# Reviewing antibody mutations against a YecA family protein

An arginine stands on a short loop between helices of the target, a YecA family protein from Ramlibacter albus, with an aspartate close by. Hydrophobic side chains and glutamates line the neighboring helix. The binder designed against this surface was an antibody Fv. Every structure here, and every gain, loss or tie in binding, was computed rather than measured.

Target sequence, possibly a single domain: MEQEMLSTVDGYRAMVFFIEHLFEMTRSDDLAGILGGLQVAADGRPMDPAAWTDWLDAVSRARLNSHSDEL

Starting design: VH: QVQLQESGPGLVKPSETLSVTCTVSGGSSMSGGYGWGWIRQPPGKGLEWIGSIDSNGSPSYNPSLKSRVTISVDTSKNQFSLKLSSVTAADTAVYYCARQFSIYLLSTGNYTDYDIDHWGQGTLVTVSS VL: DIQMTQSPSTLSASVGDSVTITCRASQSIGDYLAWYQQKPGKAPKLLIYKTKNLNSGVPSRFSGSGSGTEFTLTISSLQPDDFATYYCQQTEGSPWTFGQGTKLEIK

The two are predicted to dock like this:
């Protein structure tokens, strides 16, 4: 199997871009509120430190679940 | 659902300062990164954009009014306000508060659009002696 | 400032008709144009953004077209609820200027 790898910072950016795509398609007010909480600083990390901590937790949970896809 | 409601005195004397406050409720309130602004409509006439303030607190004003206009925000109260100084009878109008669909997108490096997707009900302010 | 000119200023039509309202910009605005509907005593309501995109809840009998300096709002199969005043607005550059309005009246 071919693996694609992203840094945790690039993974965060990809997540934001995906939510922005969904927001543009729907003009959802809820997604606008979510995007407000996901804003990044110049270093590419979230301006809210809690968002970064929550992101790393989600990455960790995704890594645990990747083993469940093995045959 | 977001709702905008204007409040303030309906009568202002010439040369004084017109003041209107908008209270934002519902939806993402003022946390969604939208722009917030003011539009006016003299009785029986068209619409004029007065100014707006972005999510970073940066105001923009119509050059025709810029010397007399101040827009301020109090996000802790979900409110933004208009002050228009040195009013004359020409400033008699319905004043609408508004949400501008102007959200910065990281993926494009630009703001979205500047259309007005939600309007308050409007409040008539009359300038009279 | 970018000036927006609407025509006609007043338009009379009957239920079931199709009508077209024109908006012209004093310089190119790309596709950054919005349309609003306003009924007497009420705030304007966003109908169309970026020339042709229907806002949520707007019936499909409304459509927009154009680019650059010439834009149209078309209302097919007019309903009683459609008799109102319509405004265009350019969203290309501050100040965000409006057309003077087109009043759509019942014939």
């Amino acid at each position: 199997m071919e693996q694609e790898m992203l840094s945790t910072v690039d993974g965060y950016r990809a997540m934001v871009f995906f939510i922005e795509h969904l927001f543009e398609m729907t003009r959802s007010d809820d997604l606008a509120g979510i995007l407000g909480g996901l804003q990044v600083a110049a270093d590419g990390r979230p301006m809210d430190p809690a968002a970064w901590t929550d992101w790393l937790d989600a990455v960790s949970r995704a890594r645990l679940n990747s083993h469940s896809d093995e045959l | 659902q977001v709702q905008l409601q204007e409040s303030g005195p309906g009568l202002v004397k010439p040369s004084e300062t017109l003041s209107v406050t908008c209270t934002v409720s519902g939806g993402s309130s003022m946390s969604g990164g939208y722009g917030w602004g003011w539009i006016r409509q003299p009785p029986g006439k068209g619409l004029e954009w007065i100014g707006s303030i972005d999510s970073n607190g940066s105001p923009s004003y119509n050059p025709s009014l810029k010397s007399r206009v101040t827009i301020s925000v109090d996000t802790s109260k979900n409110q933004f306000s208009l002050k228009l100084s040195s009013v004359t009878a020409a400033d008699t109008a319905v004043y609408y508060c508004a949400r501008q669909f102007s959200i910065y997108l990281l993926s494009t490096g630009n703001y979205t659009d500047y259309d007005i997707d939600h309007w308050g009900q409007g409040t008539l302010v009359t300038v009279s002696s | 400032d970018i000036q927006m000119t609407q025509s006609p200023s007043t338009l009379s039509a009957s239920v079931g008709d199709s009508v077209t309202i024109t908006c012209r910009a004093s310089q190119s605005i790309g596709d950054y144009l919005a349309w609003y509907q306003q009924k007497p005593g009420k705030a304007p309501k966003l109908l169309i953004y970026k020339t042709k995109n229907l806002n949520s809840g707007v019936p499909s009998r409304f459509s927009g077209s154009g680019s650059g300096t010439e834009f149209t709002l078309t209302i097919s199969s007019l309903q009683p609820d459609d008799f109102a005043t319509y405004y265009c607005q350019q969203t290309e550059g501050s100040p965000w200027t409006f057309g003077q309005g087109t009043k759509l009246e019942i014939k």

H: and L: mark the binder's heavy and light chains, each numbered sequentially, and residues without a prefix belong to the target.

At the start, H:Ser28, H:Tyr34 and H:Arg99 converged on Asp29, while H:Phe101, H:Asp115 and L:Tyr49 surrounded Arg27. The tip of CDR-H3 lay along the helix from Val16 to Glu24. Each trial was compared with the baseline, the best design up to that point.

## Trial 1: H:Arg99 to His

With H:Arg99 to His, the binder appeared to bind less tightly in the prediction. This CDR-H3 arginine had formed a salt bridge with Asp29, and the variant could not be placed reliably. Histidine, shorter and mostly uncharged, probably could not replace that pairing.

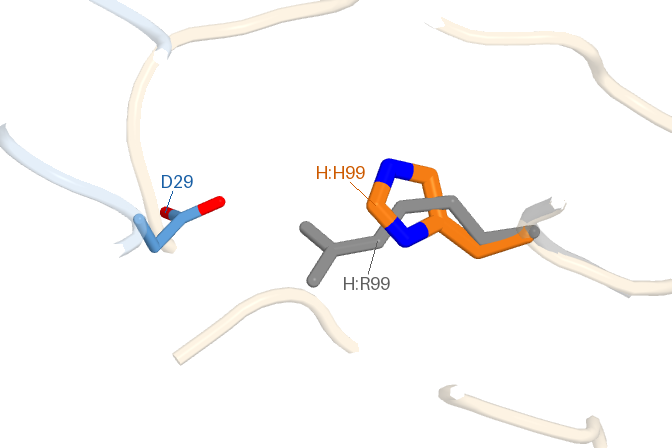
H:Arg99 to His near Asp29, overlaid on the baseline pose, with the old side chain gray, the new one orange and target residues blue. Only one of the repeated predictions is pictured each time, with dashes for its possible hydrogen bonds; a bond that most other predictions lack is treated as absent in the text.

## Trial 2: H:Tyr34 to Phe

With H:Tyr34 to Phe, the binder might well bind less avidly, the modelling suggested. The CDR-H1 tyrosine had hydrogen-bonded to Asp29 and rested against Ala32. The variant's pose was uncertain, but phenylalanine lacks only the hydroxyl, which points to that group as important.

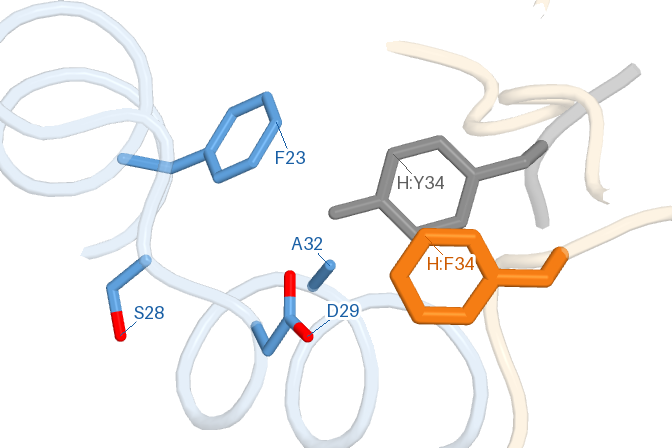
H:Tyr34 to Phe, with Phe23, Ser28, Asp29 and Ala32.

## Trial 3: H:Gly27 to Asn, H:Arg99 to Gln and H:Asp115 to Ile

The variant combining H:Gly27 to Asn, H:Arg99 to Gln and H:Asp115 to Ile was predicted to bind far worse. The glycine had only grazed Asp29, but the arginine and aspartate had formed salt bridges with Asp29 and Arg27, respectively. No dependable pose emerged. Losing those charges plausibly hurt, though the mutations' effects could not be separated.

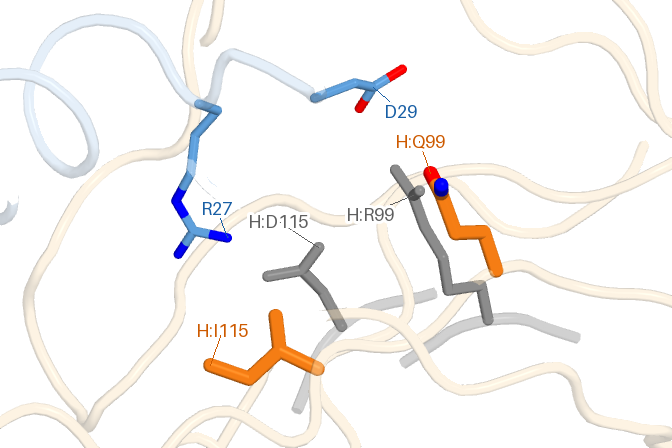
H:Asp115 to Ile and H:Arg99 to Gln, with Arg27 and Asp29.

## Trial 4: H:Gly27 to Val

H:Gly27 to Val, within CDR-H1, disfavored predicted binding. Glycine had scarcely reached Asp29, and valine made no lasting contact, so the contacts explained little. A branched side chain may have constrained the backbone beside H:Ser28.

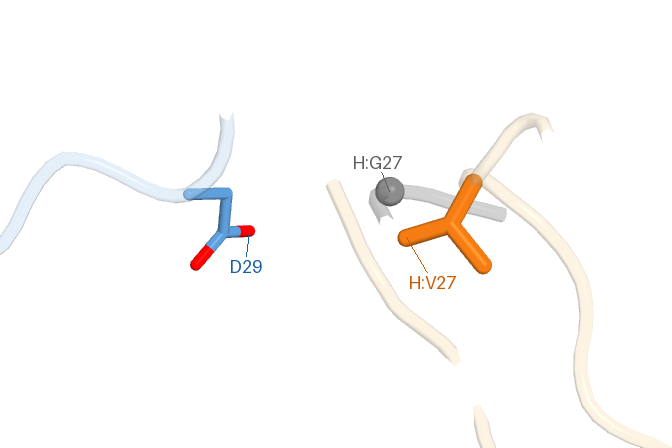
H:Gly27 to Val near Asp29.

## Trial 5: H:Asp113 to Thr

When it came to H:Asp113 to Thr, predicted binding got much worse. This CDR-H3 aspartate had only brushed Arg27, yet the variant had no trustworthy pose. Its charge may have attracted the arginine even without close contact.

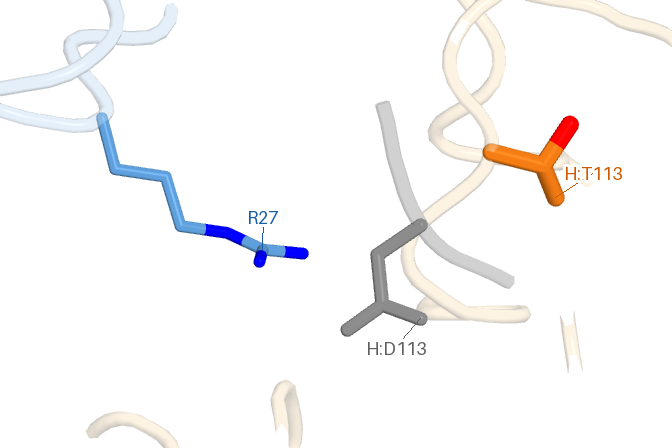
H:Asp113 to Thr near Arg27.

## Trial 6: H:Asp113 to Ala

The likely effect of H:Asp113 to Ala was weaker computed binding. The faint contact with Arg27 disappeared. Both alanine and threonine removed the negative charge, a plausible shared cause, but the contacts did not explain why threonine cost more.

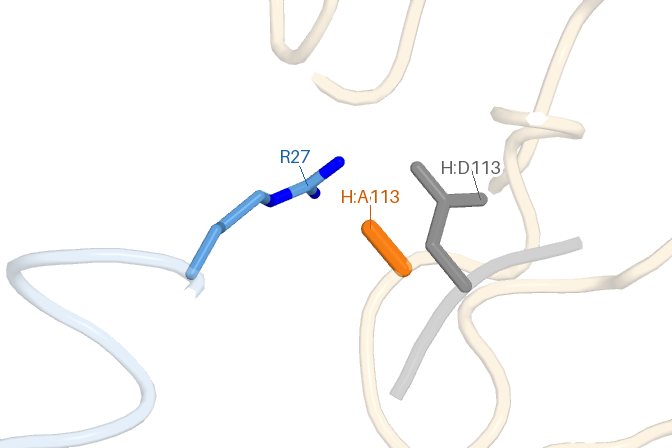
H:Asp113 to Ala near Arg27.

## Trial 7: H:Ser28 to Arg, H:Gly32 to Asn and L:Tyr49 to Leu

With H:Ser28 to Arg, H:Gly32 to Asn and L:Tyr49 to Leu, the modelled binder appeared to bind far less tightly. The serine had hydrogen-bonded to Asp29 through backbone and side chain, the glycine had skimmed Ala32 and Gly33, and the framework tyrosine had leaned on Arg27. The new pose was unresolved. Crowding in CDR-H1 or loss of the ring could have contributed.

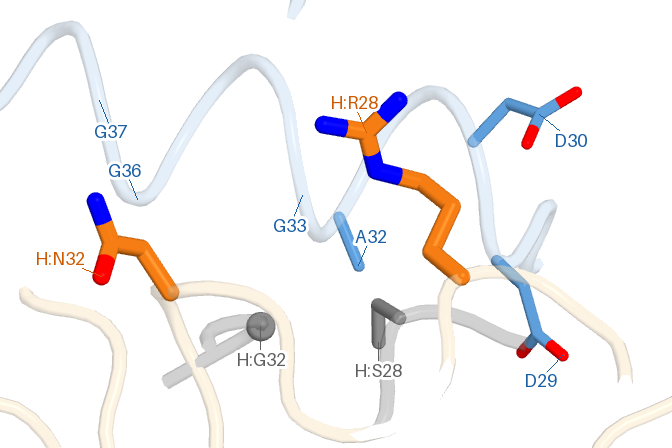
H:Ser28 to Arg and H:Gly32 to Asn, with target residues including Asp29, Ala32 and Gly33.

## Trial 8: H:Gly33 to Asp

With H:Gly33 to Asp, the binder might well bind more avidly, according to the prediction. Glycine had made no consistent contact, whereas aspartate accepted a hydrogen bond from Gln39. This probably gave CDR-H1 an extra hold on the loop beyond the Ala32 helix. The variant became the baseline.

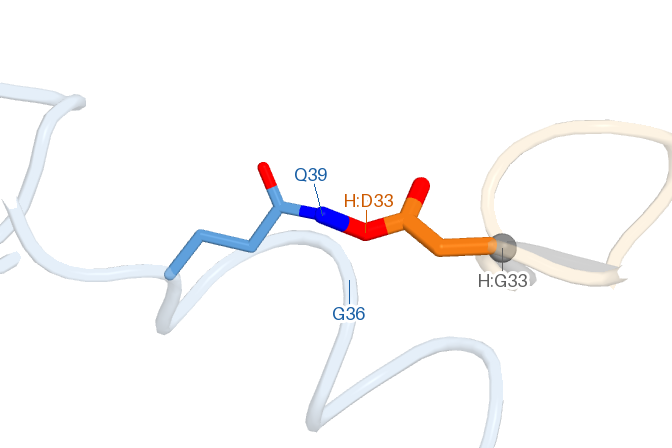
H:Gly33 to Asp, with Gly36 and Gln39.

## Trial 9: H:Arg99 to Glu and L:Tyr49 to Trp

The variant with H:Arg99 to Glu and L:Tyr49 to Trp was computed to bind far worse, and its position was uncertain. Glutamate presumably repelled Asp29, the arginine's former salt-bridge partner. Tryptophan also added bulk where tyrosine had met Arg27, but its share of the loss was unknown.

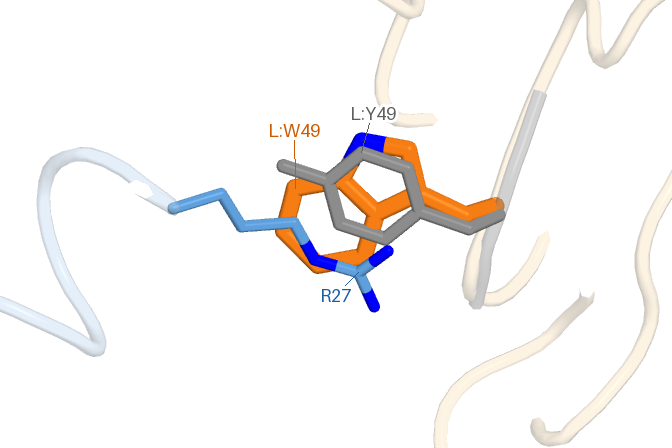
L:Tyr49 to Trp beside Arg27, overlaid on the baseline pose.

## Trial 10: L:Tyr49 to Asp

L:Tyr49 to Asp, in the framework, had a roughly neutral influence on predicted binding. Aspartate still lay against Arg27 and added a salt bridge, which may have just offset the lost aromatic surface. The baseline kept tyrosine.

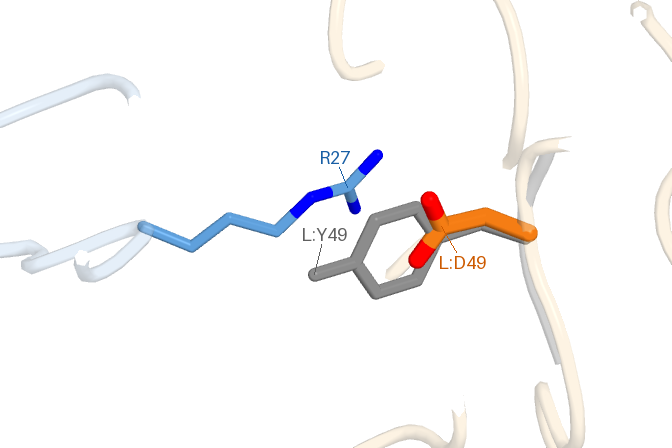
L:Tyr49 to Asp beside Arg27.

## Trial 11: H:Asp33 to Ser and H:Arg99 to Tyr

When it came to H:Asp33 to Ser with H:Arg99 to Tyr, modelled binding got much worse. The original residues had hydrogen-bonded to Gln39 and paired with Asp29, respectively, and the variant could not be positioned with confidence. Serine may have been too short, and tyrosine offered no positive charge; either could have mattered.

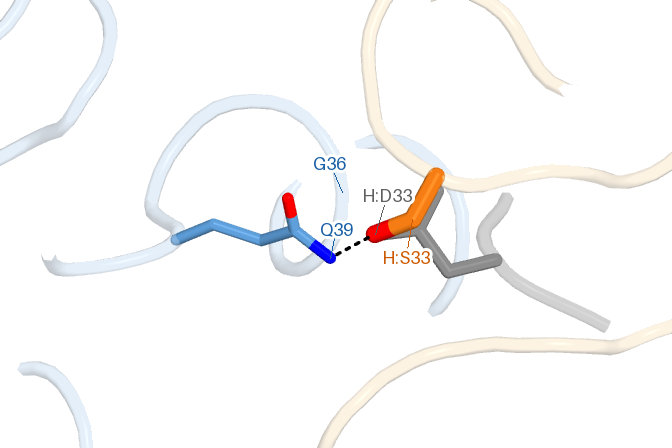
H:Asp33 to Ser, with Gly36 and Gln39.

## Trial 12: H:Asp33 to Asn, H:Phe101 to His and L:Asn55 to Asp

The likely effect of H:Asp33 to Asn, H:Phe101 to His and L:Asn55 to Asp was stronger predicted binding. Asparagine preserved the hydrogen bond to Gln39, so that contact needed no charge. Histidine kept phenylalanine's packing against Phe23 and Arg27 and added a hydrogen bond to Arg27. L:55, in CDR-L2, made no stable contact before or after. The polar ring was a plausible contributor, but was not tested alone. All three mutations entered the baseline.

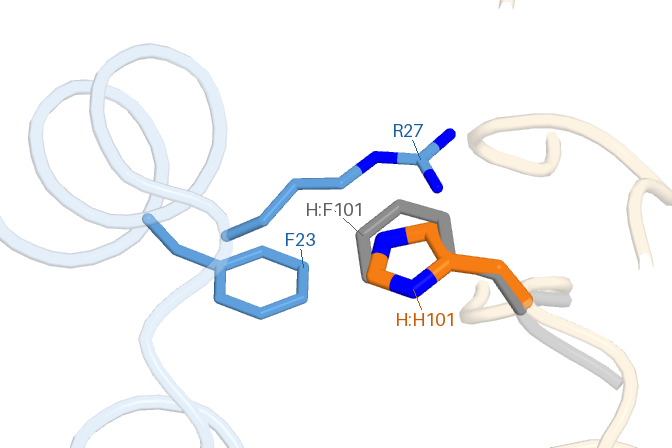
H:Phe101 to His, with Phe23 and Arg27.

## Trial 13: H:Asp113 to Thr

With H:Asp113 to Thr on this newer baseline, the binder appeared to bind far less tightly in the model. The aspartate by now formed a salt bridge with Arg27, which neutral threonine could not supply. The pose was again unreliable, and the result supported a role for the charge.

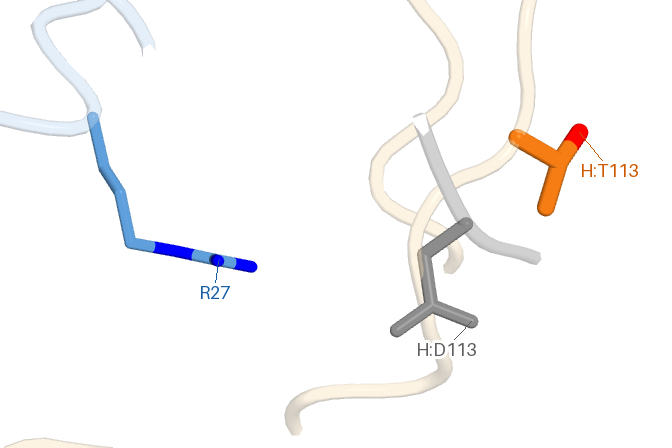
H:Asp113 to Thr beside Arg27.

## Trial 14: H:Ser31 to Lys and H:Ile103 to Val

With H:Ser31 to Lys and H:Ile103 to Val, the binder might well bind more avidly, by the computed estimate. Serine had grazed Gly36, and lysine lightly brushed both Gly36 and Ala32. The smaller valine retained isoleucine's contact with Phe23. These small differences did not explain the gain, though lysine might suit an acidic target. Both mutations were carried forward.

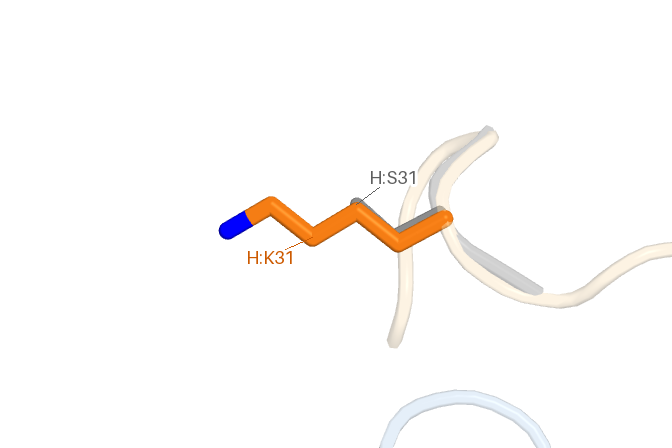
H:Ser31 to Lys, with no target residue near enough to be drawn.

## Trial 15: H:Leu105 to Lys, H:Asp115 to Ile and L:Tyr49 to Asp

The variant with H:Leu105 to Lys, H:Asp115 to Ile and L:Tyr49 to Asp was predicted to bind far worse and had no convincing pose. Leucine had lain across Glu20 and Glu24, while the aspartate and tyrosine had engaged Arg27. L:Tyr49 to Asp had been neutral alone on an earlier baseline, so suspicion fell on the lost leucine packing or H:Asp115 salt bridge, despite lysine's charge complementing the glutamates.

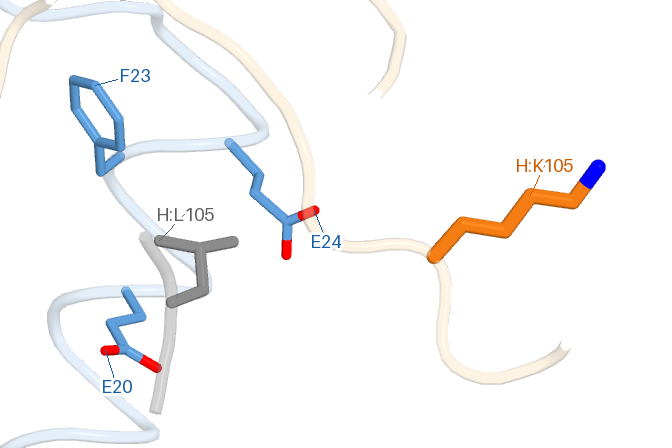
H:Leu105 to Lys with Glu20, Phe23 and Glu24, overlaid on the baseline pose.

## Trial 16: H:Tyr34 to Asn

H:Tyr34 to Asn, within CDR-H1, strongly disfavored predicted binding. The hydrogen bond to Asp29 and packing against Ala32 both vanished, and a contact gained between H:Leu106 and Val16 did not compensate. Together with the phenylalanine result, this suggested that the position needed a hydroxyl held at the ring's full reach.

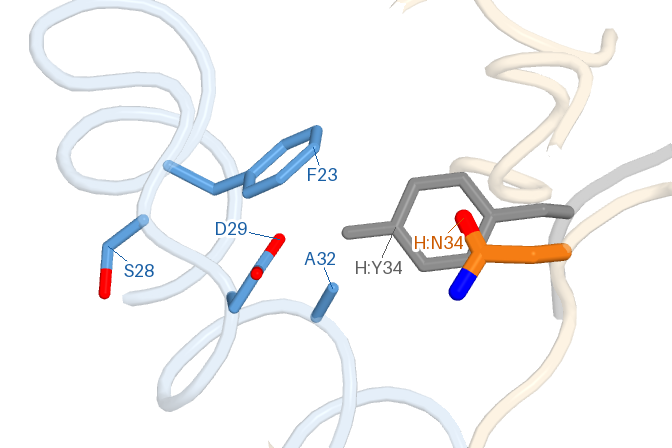
H:Tyr34 to Asn, with Phe23, Ser28, Asp29 and Ala32.

## Trial 17: L:Asn53 to Arg

When it came to L:Asn53 to Arg, predicted binding stayed about where it was. Neither side chain at this CDR-L2 position engaged the target consistently, which probably explained the tie. The mutation was not kept.

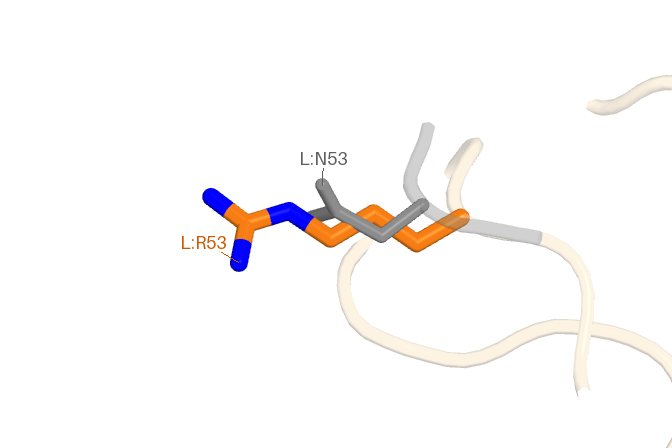
L:Asn53 to Arg, with no target residue within drawing range.

## Trial 18: H:Asn33 to Glu, H:Tyr34 to Phe and H:Ser58 to Asn

The likely effect of H:Asn33 to Glu, H:Tyr34 to Phe and H:Ser58 to Asn was much weaker modelled binding. Glutamate lost the bond to Gln39, phenylalanine only grazed Asp29, and H:58 in CDR-H2 stayed out of contact. H:Ser28 also lost its hydrogen bonds to Asp29, suggesting a broader loosening of CDR-H1. H:Asp117 gained a salt bridge with Arg27 and H:Leu106 met Val16, but these did not make up the loss.

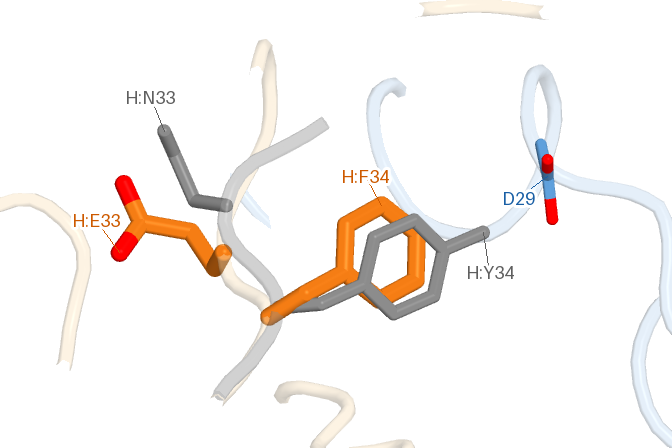
H:Tyr34 to Phe and H:Asn33 to Glu near Asp29, with the old binder overlaid on the new pose.

## The final design

The best design came from trial 14. It carried H:Ser31 to Lys, H:Gly33 to Asn, H:Phe101 to His, H:Ile103 to Val and L:Asn55 to Asp. It was predicted to bind far better than the start, with moderate confidence in its interface.

Final design: VH: QVQLQESGPGLVKPSETLSVTCTVSGGSSMKGNYGWGWIRQPPGKGLEWIGSIDSNGSPSYNPSLKSRVTISVDTSKNQFSLKLSSVTAADTAVYYCARQHSVYLLSTGNYTDYDIDHWGQGTLVTVSS VL: DIQMTQSPSTLSASVGDSVTITCRASQSIGDYLAWYQQKPGKAPKLLIYKTKNLDSGVPSRFSGSGSGTEFTLTISSLQPDDFATYYCQQTEGSPWTFGQGTKLEIK

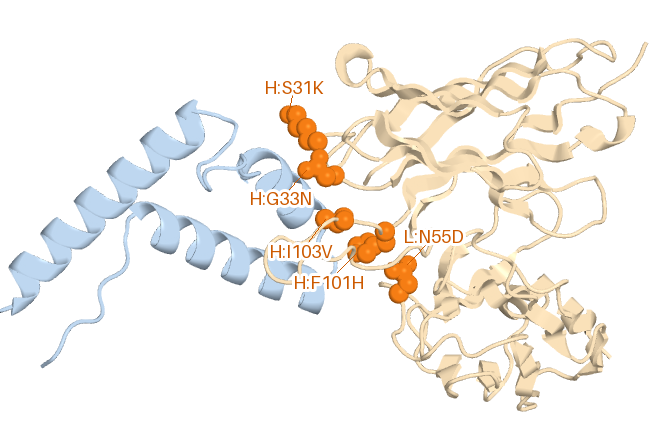
The final complex, with the target pale blue, the binder pale orange and side chains changed from the start as orange spheres.

## What the target wants from a binder

The predictions favored complementary partners for the target's charged loop. Asp29 was best served by arginine at H:99 and tyrosine at H:34, supported by H:Ser28. Arg27 favored aspartate at H:113 and probably H:115, although the latter was only changed in combination. Histidine at H:101 offered it both packing and a hydrogen bond, and tyrosine or aspartate served about equally at L:49.

A short polar side chain at H:33, aspartate or asparagine, reached Gln39. Along the helix, H:Val103 met Phe23, H:Leu105 covered Glu20 and Glu24, and H:Leu106 contacted Phe17 and Val40. H:Leu106 and H:Ser107 also hydrogen-bonded to Glu20, but neither was varied.

The predictions argued against removing the charges facing Arg27 and Asp29, taking the hydroxyl or ring from H:Tyr34, or placing valine at H:27.